# Side-chain requirements for a minibinder against a CRISPR-associated protein

A largely helical surface that mixes small hydrophobic residues with charged ones poses an awkward chemical problem. Alanine, threonine and methionine offer only a modest nonpolar area to bury, while neighbouring lysine, arginine and glutamate side chains are costly to remove from water. A bacterial CRISPR-associated protein presented such a site to an 89-residue minibinder.

Target sequence: MFINLSNHPFASWSSSQLSAAREYGELQEIAFPNIDPELSKAAVQKEAAACVTMILETYPTENLTVHIMGELTFCYYAVRLLKKAGIRCLASTTERIVEETEDHQKLVRFSFVQFREY

Starting binder sequence: NKMEKVKEKAEELADYLKELGYEVRVRRFDLIINAYLVSVSAPDLKSPNGSPKKVYVVKGPEEDAGIFEQFPIPEEIKEKIKKLAKEIQ

Predicted complex (target, then binder):
Amino acid sequence: MFINLSNHPFASWSSSQLSAAREYGELQEIAFPNIDPELSKAAVQKEAAACVTMILETYPTENLTVHIMGELTFCYYAVRLLKKAGIRCLASTTERIVEETEDHQKLVRFSFVQFREY
Amino acid sequence: NKMEKVKEKAEELADYLKELGYEVRVRRFDLIINAYLVSVSAPDLKSPNGSPKKVYVVKGPEEDAGIFEQFPIPEEIKEKIKKLAKEIQ
């Protein structure tokens, strides 16, 4: 099973990124939480713990993969907990592409390259 | 001592939420942090895979609590949870 826990929902993914994700298993998605910028370290740790607990209770953990990207401190603690539970954690890599000259508007887009393990 | 006070606060949070009509369970959580987990469900809310949707409240020895929502809980209730979590002093 492949769980997308990121700020980038599957609806925004290219067919190549979706195909790469399907090689890990059935696709599932969890909305990335809004991390209040005023939270303390301990509060962020507890939000990550709550999220990871939900994952471990809801989904079969055998061959489970979690794709996680978002607010850095939440992601750090969530990855630590998931890896302690034996769960594979991935992030997406992208290539920045600039397609215009200095005489025109510069258009920047990002193209998926691969999943990279935490 | 500290963890016994944390347990008492978790049970207080659970009692408040039960009075509002939620189904609530309290258990020890000790994976990486020492805390109690308050699991909150509403009877009719299910995930697509048929499991109950839950809100998880994590209370440790610090004043702050962590909340993770699979369903939206009213902001008034979240503010009360946060206030109750701080009142151990």
């Amino acid at each position: 099973m492949f769980i997308n826990l990121s700020n980038h929902p599957f609806a925004s993914w290219s067919s190549s990124q979706l195909s790469a994700a399907r090689e890990y298993g059935e696709l599932q998605e969890i909305a990335f939480p809004n991390i209040d910028p005023e939270l303390s370290k301990a509060a962020v740790q507890k939000e990550a713990a709550a999220c990871v607990t939900m994952i471990l209770e809801t989904y079969p953990t055998e061959n489970l993969t979690v794709h996680i990207m978002g607010e850095l401190t939440f992601c750090y603690y969530a990855v630590r907990l998931l890896k302690k539970a034996g769960i594979r954690c991935l992030a997406s890599t992208t290539e920045r592409i600039v397609e215009e000259t200095e005489d025109h508007q510069k258009l920047v887009r990002f193209s998926f390259v691969q999943f990279r393990e935490y | 001592n500290k963890m016994e006070k944390v347990k008492e606060k978790a049970e207080e949070l659970a009692d408040y939420l039960k009075e509002l009509g939620y189904e609530v369970r309290v258990r020890r959580f000790d994976l990486i942090i020492n805390a109690y987990l308050v699991s909150v469900s509403a009877p009719d809310l299910k995930s697509p895979n048929g499991s109950p949707k839950k809100v998880y409240v994590v209370k440790g020895p610090e004043e702050d609590a962590g909340i993770f929502e699979q369903f939206p809980i009213p902001e008034e209730i979240k503010e009360k949870i946060k206030k109750l979590a701080k009142e151990i002093q």

All structures and binding outcomes were computed, and none was tested by experiment. Each mutant was made from and compared with the working design, the best variant up to that point.

In the starting model, binder Tyr56, Val58 and Phe68 lay against the target helix around Ala50 and Met54. One binder loop reached target Ser40 and Lys46, and another approached target Arg80 and Lys84.

## The flanking loops

The first mutant changed binder glutamate 62 to tryptophan. This loop glutamate had rested on target Ala42 and formed a salt bridge with Lys46. Carrying the substitution, the binder formed a weaker predicted interaction than the working design. No reliable bound arrangement emerged, so a poor fit of the bulky indole could only be inferred.

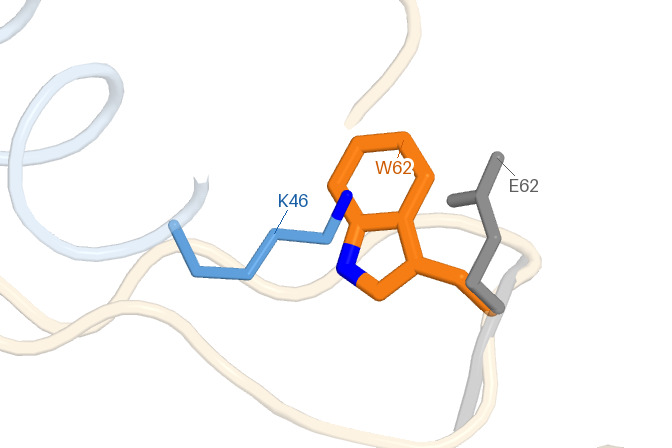
Glutamate 62 to tryptophan near target Lys46, with the previous binder superimposed, the old side chain gray, the new one orange and the target residue blue. Throughout, dashed lines are the polar contacts of just the one model drawn; the discussion ignores those that don't recur across predictions.

Binder aspartate 64, which hydrogen-bonded to target Ser40 and touched Ala43, was changed to phenylalanine. Relative to the working design, this greatly weakened the predicted association. The binder could not be placed with confidence, perhaps because this loop had little room for a large side chain.

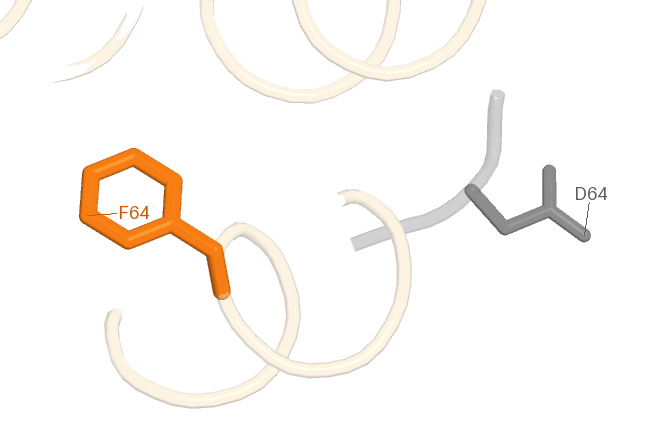
Aspartate 64 to phenylalanine in superimposed binders, with no target residue near enough to draw.

A double mutant combined isoleucine 32 to arginine with glutamate 62 to lysine. The isoleucine had lain against target Arg80 and Leu81, and the glutamate had paired with target Lys46. The model indicated a much weaker interface and left the binding geometry uncertain. Both substitutions introduced positive charge at positions facing basic target residues, making repulsion plausible at either.

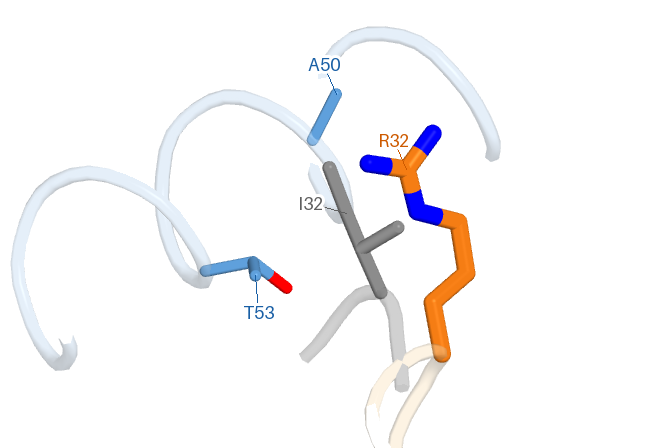
Isoleucine 32 to arginine in superimposed binders, with target Ala50 and Thr53.

Glutamate 62 to phenylalanine placed a smaller aromatic ring at the binder position that had met target Ala42 and Lys46. With it, the binder formed a far weaker predicted interaction than the working design, again without a dependable pose. Aromatic residues seemed ill suited here, although size could not explain why phenylalanine fared worse than tryptophan.

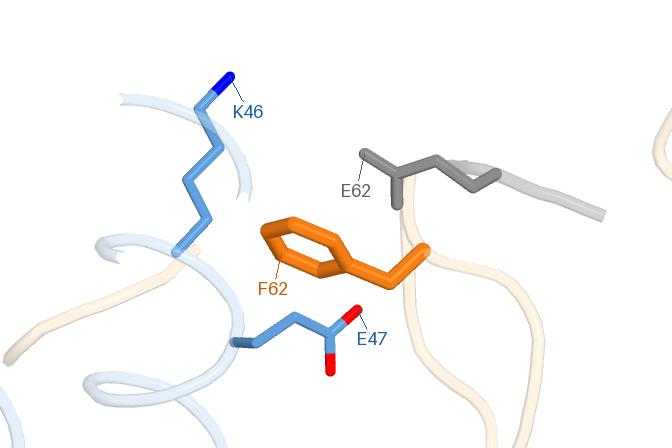
Glutamate 62 to phenylalanine in superimposed binders, with target Lys46 and Glu47.

The next mutant joined isoleucine 32 to aspartate with lysine 59 to leucine. The isoleucine had contacted target Arg80 and Leu81, whereas the lysine, on the third strand, had no persistent partner. Relative to the working design, the pair greatly strengthened the predicted association, and both were carried forward. Binder Asp32 formed a salt bridge with target Lys84, while Leu59 stayed out of steady contact. Binder Leu31 and Phe68 also gained packing against target Val52 and Glu47, respectively. Charge complementarity was a likely contributor, but an indirect effect of Leu59 could not be excluded.

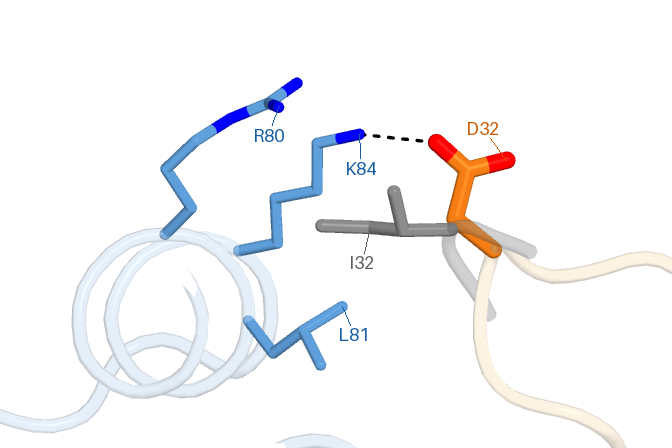
Isoleucine 32 to aspartate, with target Arg80, Leu81 and Lys84.

Leucine 31 to threonine was then paired with aspartate 64 to serine. The leucine had covered target Val52 and Thr53, and the aspartate had engaged target Ser40, Ala43 and Lys46. The model judged the interface weaker. Binder Thr31 made no lasting contact, Ser64 kept only its packing on target Ala43, and binder Phe68 parted from target Glu47. Lost hydrophobic burial at position 31 may have mattered, though the substitutions were not separated.

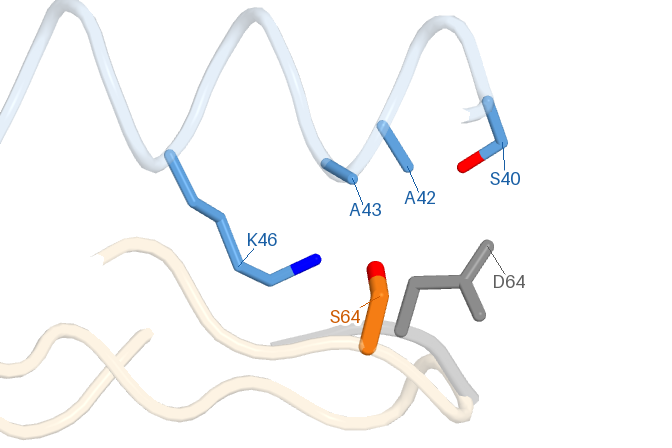
Aspartate 64 to serine, with target Ser40, Ala42, Ala43 and Lys46.

Within one binder loop, phenylalanine 29 to tyrosine accompanied isoleucine 33 to asparagine. The phenylalanine had sat on target Ala49 and Thr53, while the isoleucine only grazed target Gln45 and Ala49. Carrying both, the binder was predicted to interact far more weakly than the working design. Tyr29 still touched target Ala49 and hydrogen-bonded to its backbone, but left Thr53, and binder Asn33 found no stable partner. Packing elsewhere was both gained and lost. The added polar groups may have been too costly to desolvate against this surface.

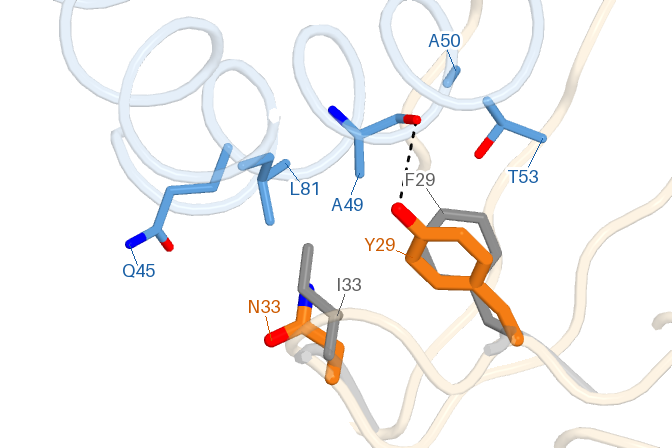
Phenylalanine 29 to tyrosine and isoleucine 33 to asparagine, with target Gln45, Ala49, Ala50, Thr53 and Leu81.

Aspartate 64 to glycine removed the binder side chain that had met target Ser40 and Ala43. Relative to the working design, this strengthened the predicted association, and the glycine was retained. It kept the position's backbone hydrogen bond to target Lys46, and binder Glu62 and Glu63 gained similar bonds, although the Glu62 salt bridge disappeared. Glycine probably let the loop adopt a shape that brought its main chain against the lysine.

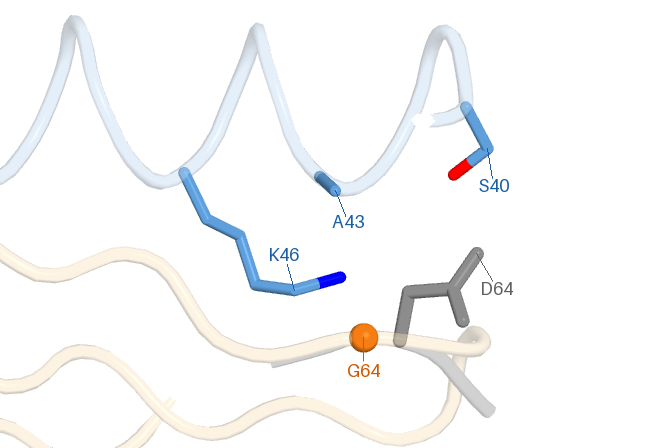
Aspartate 64 to glycine, with target Ser40, Ala43 and Lys46.

## The sheet and its margins

Isoleucine 33 to leucine was combined with glycine 66 to arginine. The isoleucine had brushed target Ala49, and the glycine, on the fourth strand, had lightly touched target Ala43, Lys46, Glu47 and Ala50. According to the model, the interface became much weaker, and no trustworthy complex was obtained. Arginine may have crowded the target helix, though the leucine could also have contributed.

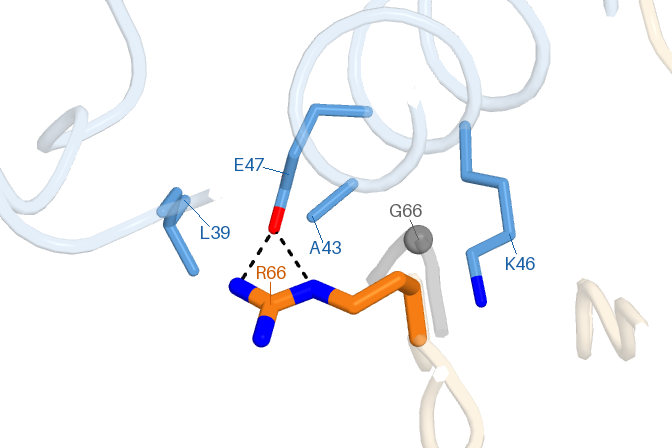
Glycine 66 to arginine, with target Leu39, Ala43, Lys46 and Glu47.

Another mutant carried leucine 37 to valine and serine 51 to lysine. The leucine, on the second strand, had made marginal contact with target Thr53, and the loop serine had no regular partner. With these substitutions, the binder formed a stronger predicted interaction than the working design, and both were kept. Val37 remained marginal, whereas Lys51 hydrogen-bonded to the backbone of target Thr58. Binder Phe29 and Leu31 settled on target Leu81, with Leu31 leaving target Val52 and Leu56, and binder Asp32 paired with target Arg80. Either the lysine's longer reach or this repacking could have accounted for the gain.

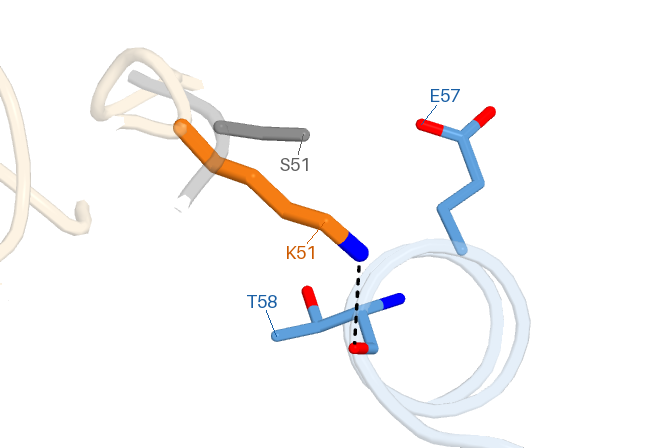
Serine 51 to lysine, with target Glu57 and Thr58.

Valine 58 to serine altered a third-strand binder residue that had packed against target Lys46, Ala49 and Ala50. Relative to the working design, it sharply weakened the predicted association. The serine touched only Lys46, and binder Gln70 lost contact with target Met54. A small hydroxyl group was presumably a poor replacement for methyl groups covering the alanines.

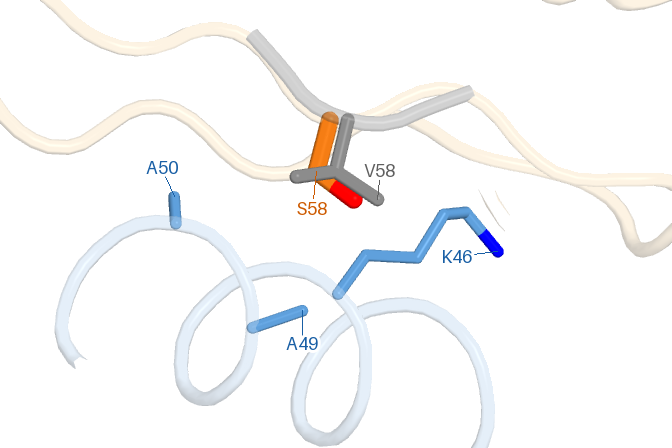
Valine 58 to serine, with target Lys46, Ala49 and Ala50.

## The charged rim

Aspartate 32 to glutamate was made together with glutamate 63 to proline. The aspartate had paired with target Arg80, while Glu63 had hydrogen-bonded to target Ser40 and, through the backbone, to Lys46. The model rated the interface about the same, and neither substitution was adopted. Glu32 preserved the salt bridge and Pro63 the backbone bond, while binder Gly64 regained its own bond to target Lys46. Either acid therefore appeared serviceable at position 32, and the Ser40 bond seemed dispensable in this setting.

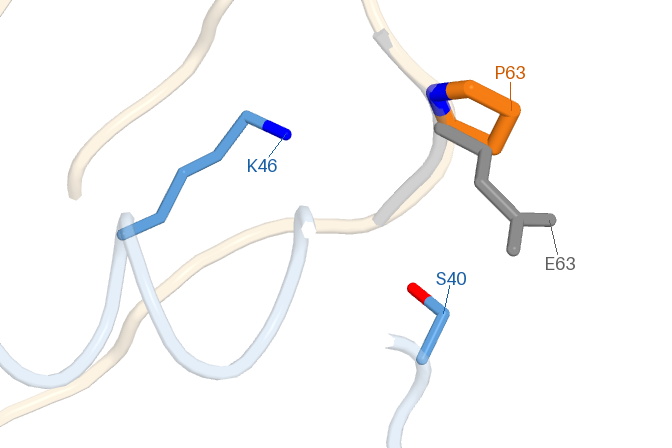
Glutamate 63 to proline, with target Ser40 and Lys46.

Arginine 27 to glutamine neutralized a first-strand binder residue that had formed a salt bridge with target Glu57. Carrying it, the binder formed a predicted interaction that roughly matched that of the working design, which stayed unchanged. Gln27 hydrogen-bonded to the same glutamate, suggesting that a neutral donor sufficed.

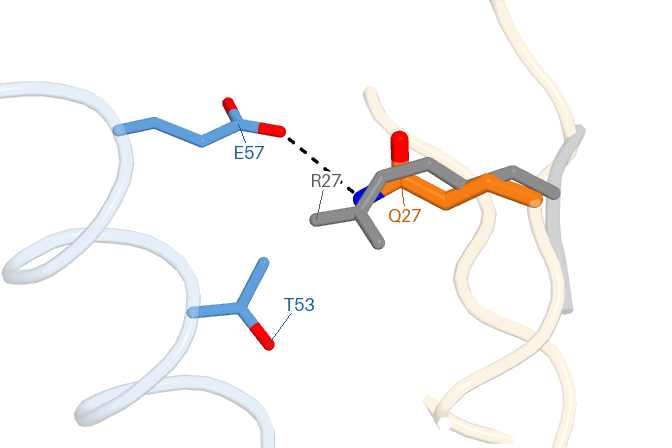
Arginine 27 to glutamine, with target Thr53 and Glu57.

## The surface around target Ala43 and Lys46

Glutamate 63 to asparagine was coupled with glycine 64 to glutamate. Binder Glu63 had bonded to target Ser40 and Lys46, and the glycine had skimmed target Ala43 and Lys46. Relative to the working design, the pair weakened the predicted association. Asn63 held no steady contact, while Glu64 reached target Ser40 and Ala43. Binder Glu62 recovered its salt bridge, but Ile67 lost a backbone hydrogen bond to target Glu47. The side-chain contacts apparently failed to compensate for the lost main-chain bonds.

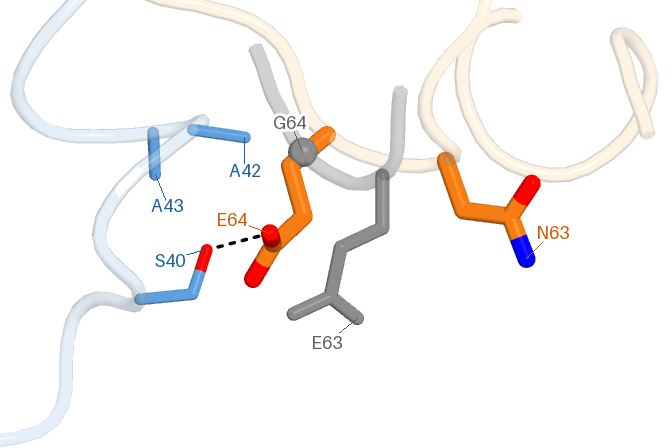
Glycine 64 to glutamate and glutamate 63 to asparagine, with target Ser40, Ala42 and Ala43.

Glycine 64 to isoleucine changed only the binder residue skimming target Ala43 and Lys46. The model predicted a much weaker interface. Ile64 packed against Ala43 and the binder's Glu62 salt bridge returned, but Glu63 lost its bonds to target Ser40 and Lys46. The branched side chain probably disfavoured the loop shape that glycine allowed.

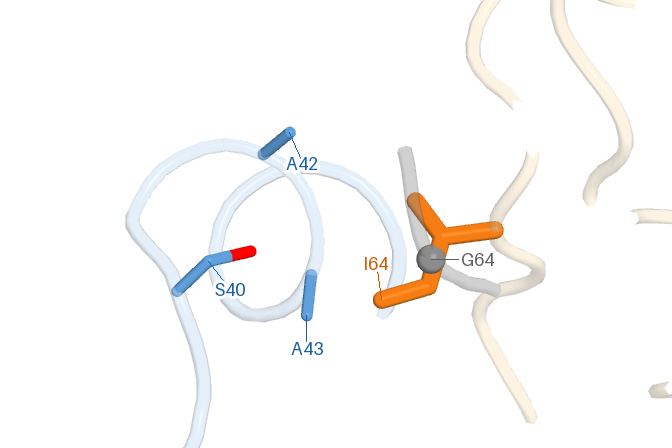
Glycine 64 to isoleucine, with target Ser40, Ala42 and Ala43.

Glycine 66 to alanine added a methyl group where the binder had only glanced against target Lys46, Glu47 and Ala50. With this substitution, the predicted interaction was far weaker than that of the working design. Ala66 pressed against Lys46 and Glu47, but binder Tyr56 lost target Ala50, and binder Ile67 lost its backbone bond to Glu47. Even a methyl group seemed enough to disturb the seating of the sheet on the helix.

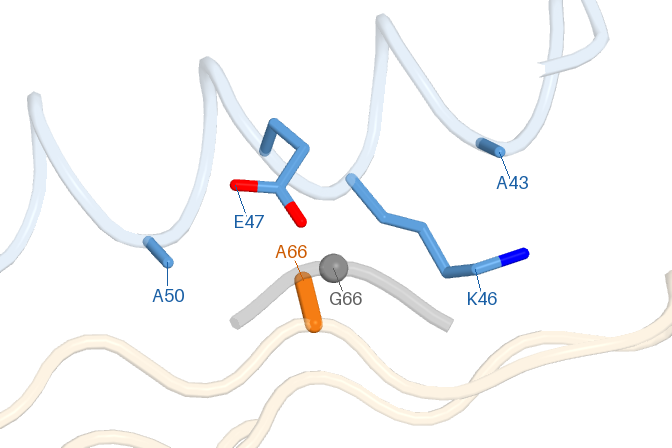
Glycine 66 to alanine, with target Ala43, Lys46, Glu47 and Ala50.

## The interface as a whole

The highest-ranked design carried isoleucine 32 to aspartate, leucine 37 to valine, serine 51 to lysine, lysine 59 to leucine and aspartate 64 to glycine. Its interface was modelled with confidence and ranked far above that of the starting design.

Final binder sequence: NKMEKVKEKAEELADYLKELGYEVRVRRFDLDINAYVVSVSAPDLKSPNGKPKKVYVVLGPEEGAGIFEQFPIPEEIKEKIKKLAKEIQ

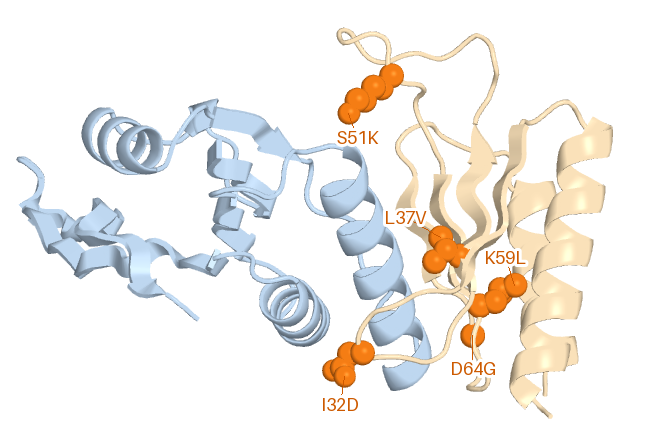
The whole complex, with the target pale blue, the binder pale orange and side chains that differ from the start as orange spheres.

The predictions favoured a hydrophobic centre, with binder Tyr56, Val58 and Phe68 covering the target helix around Ala50, although only the valine was varied. Beside it, they favoured nonpolar binder residues at 29 and 31 against target Leu81, and an acid at 32 facing target Arg80 and Lys84. Hydrogen-bond donors at binder positions 27, 51 and 54 met target Glu57 and Thr58, with charge apparently optional at 27.

Near target Lys46 and Glu47, the models preferred close backbone hydrogen bonding, with glycine at binder positions 64 and 66. They argued against larger residues at those positions, aromatic rings at 62, a small polar residue at 58, and the paired introduction of positive charges at 32 and 62 or polar groups at 29 and 33.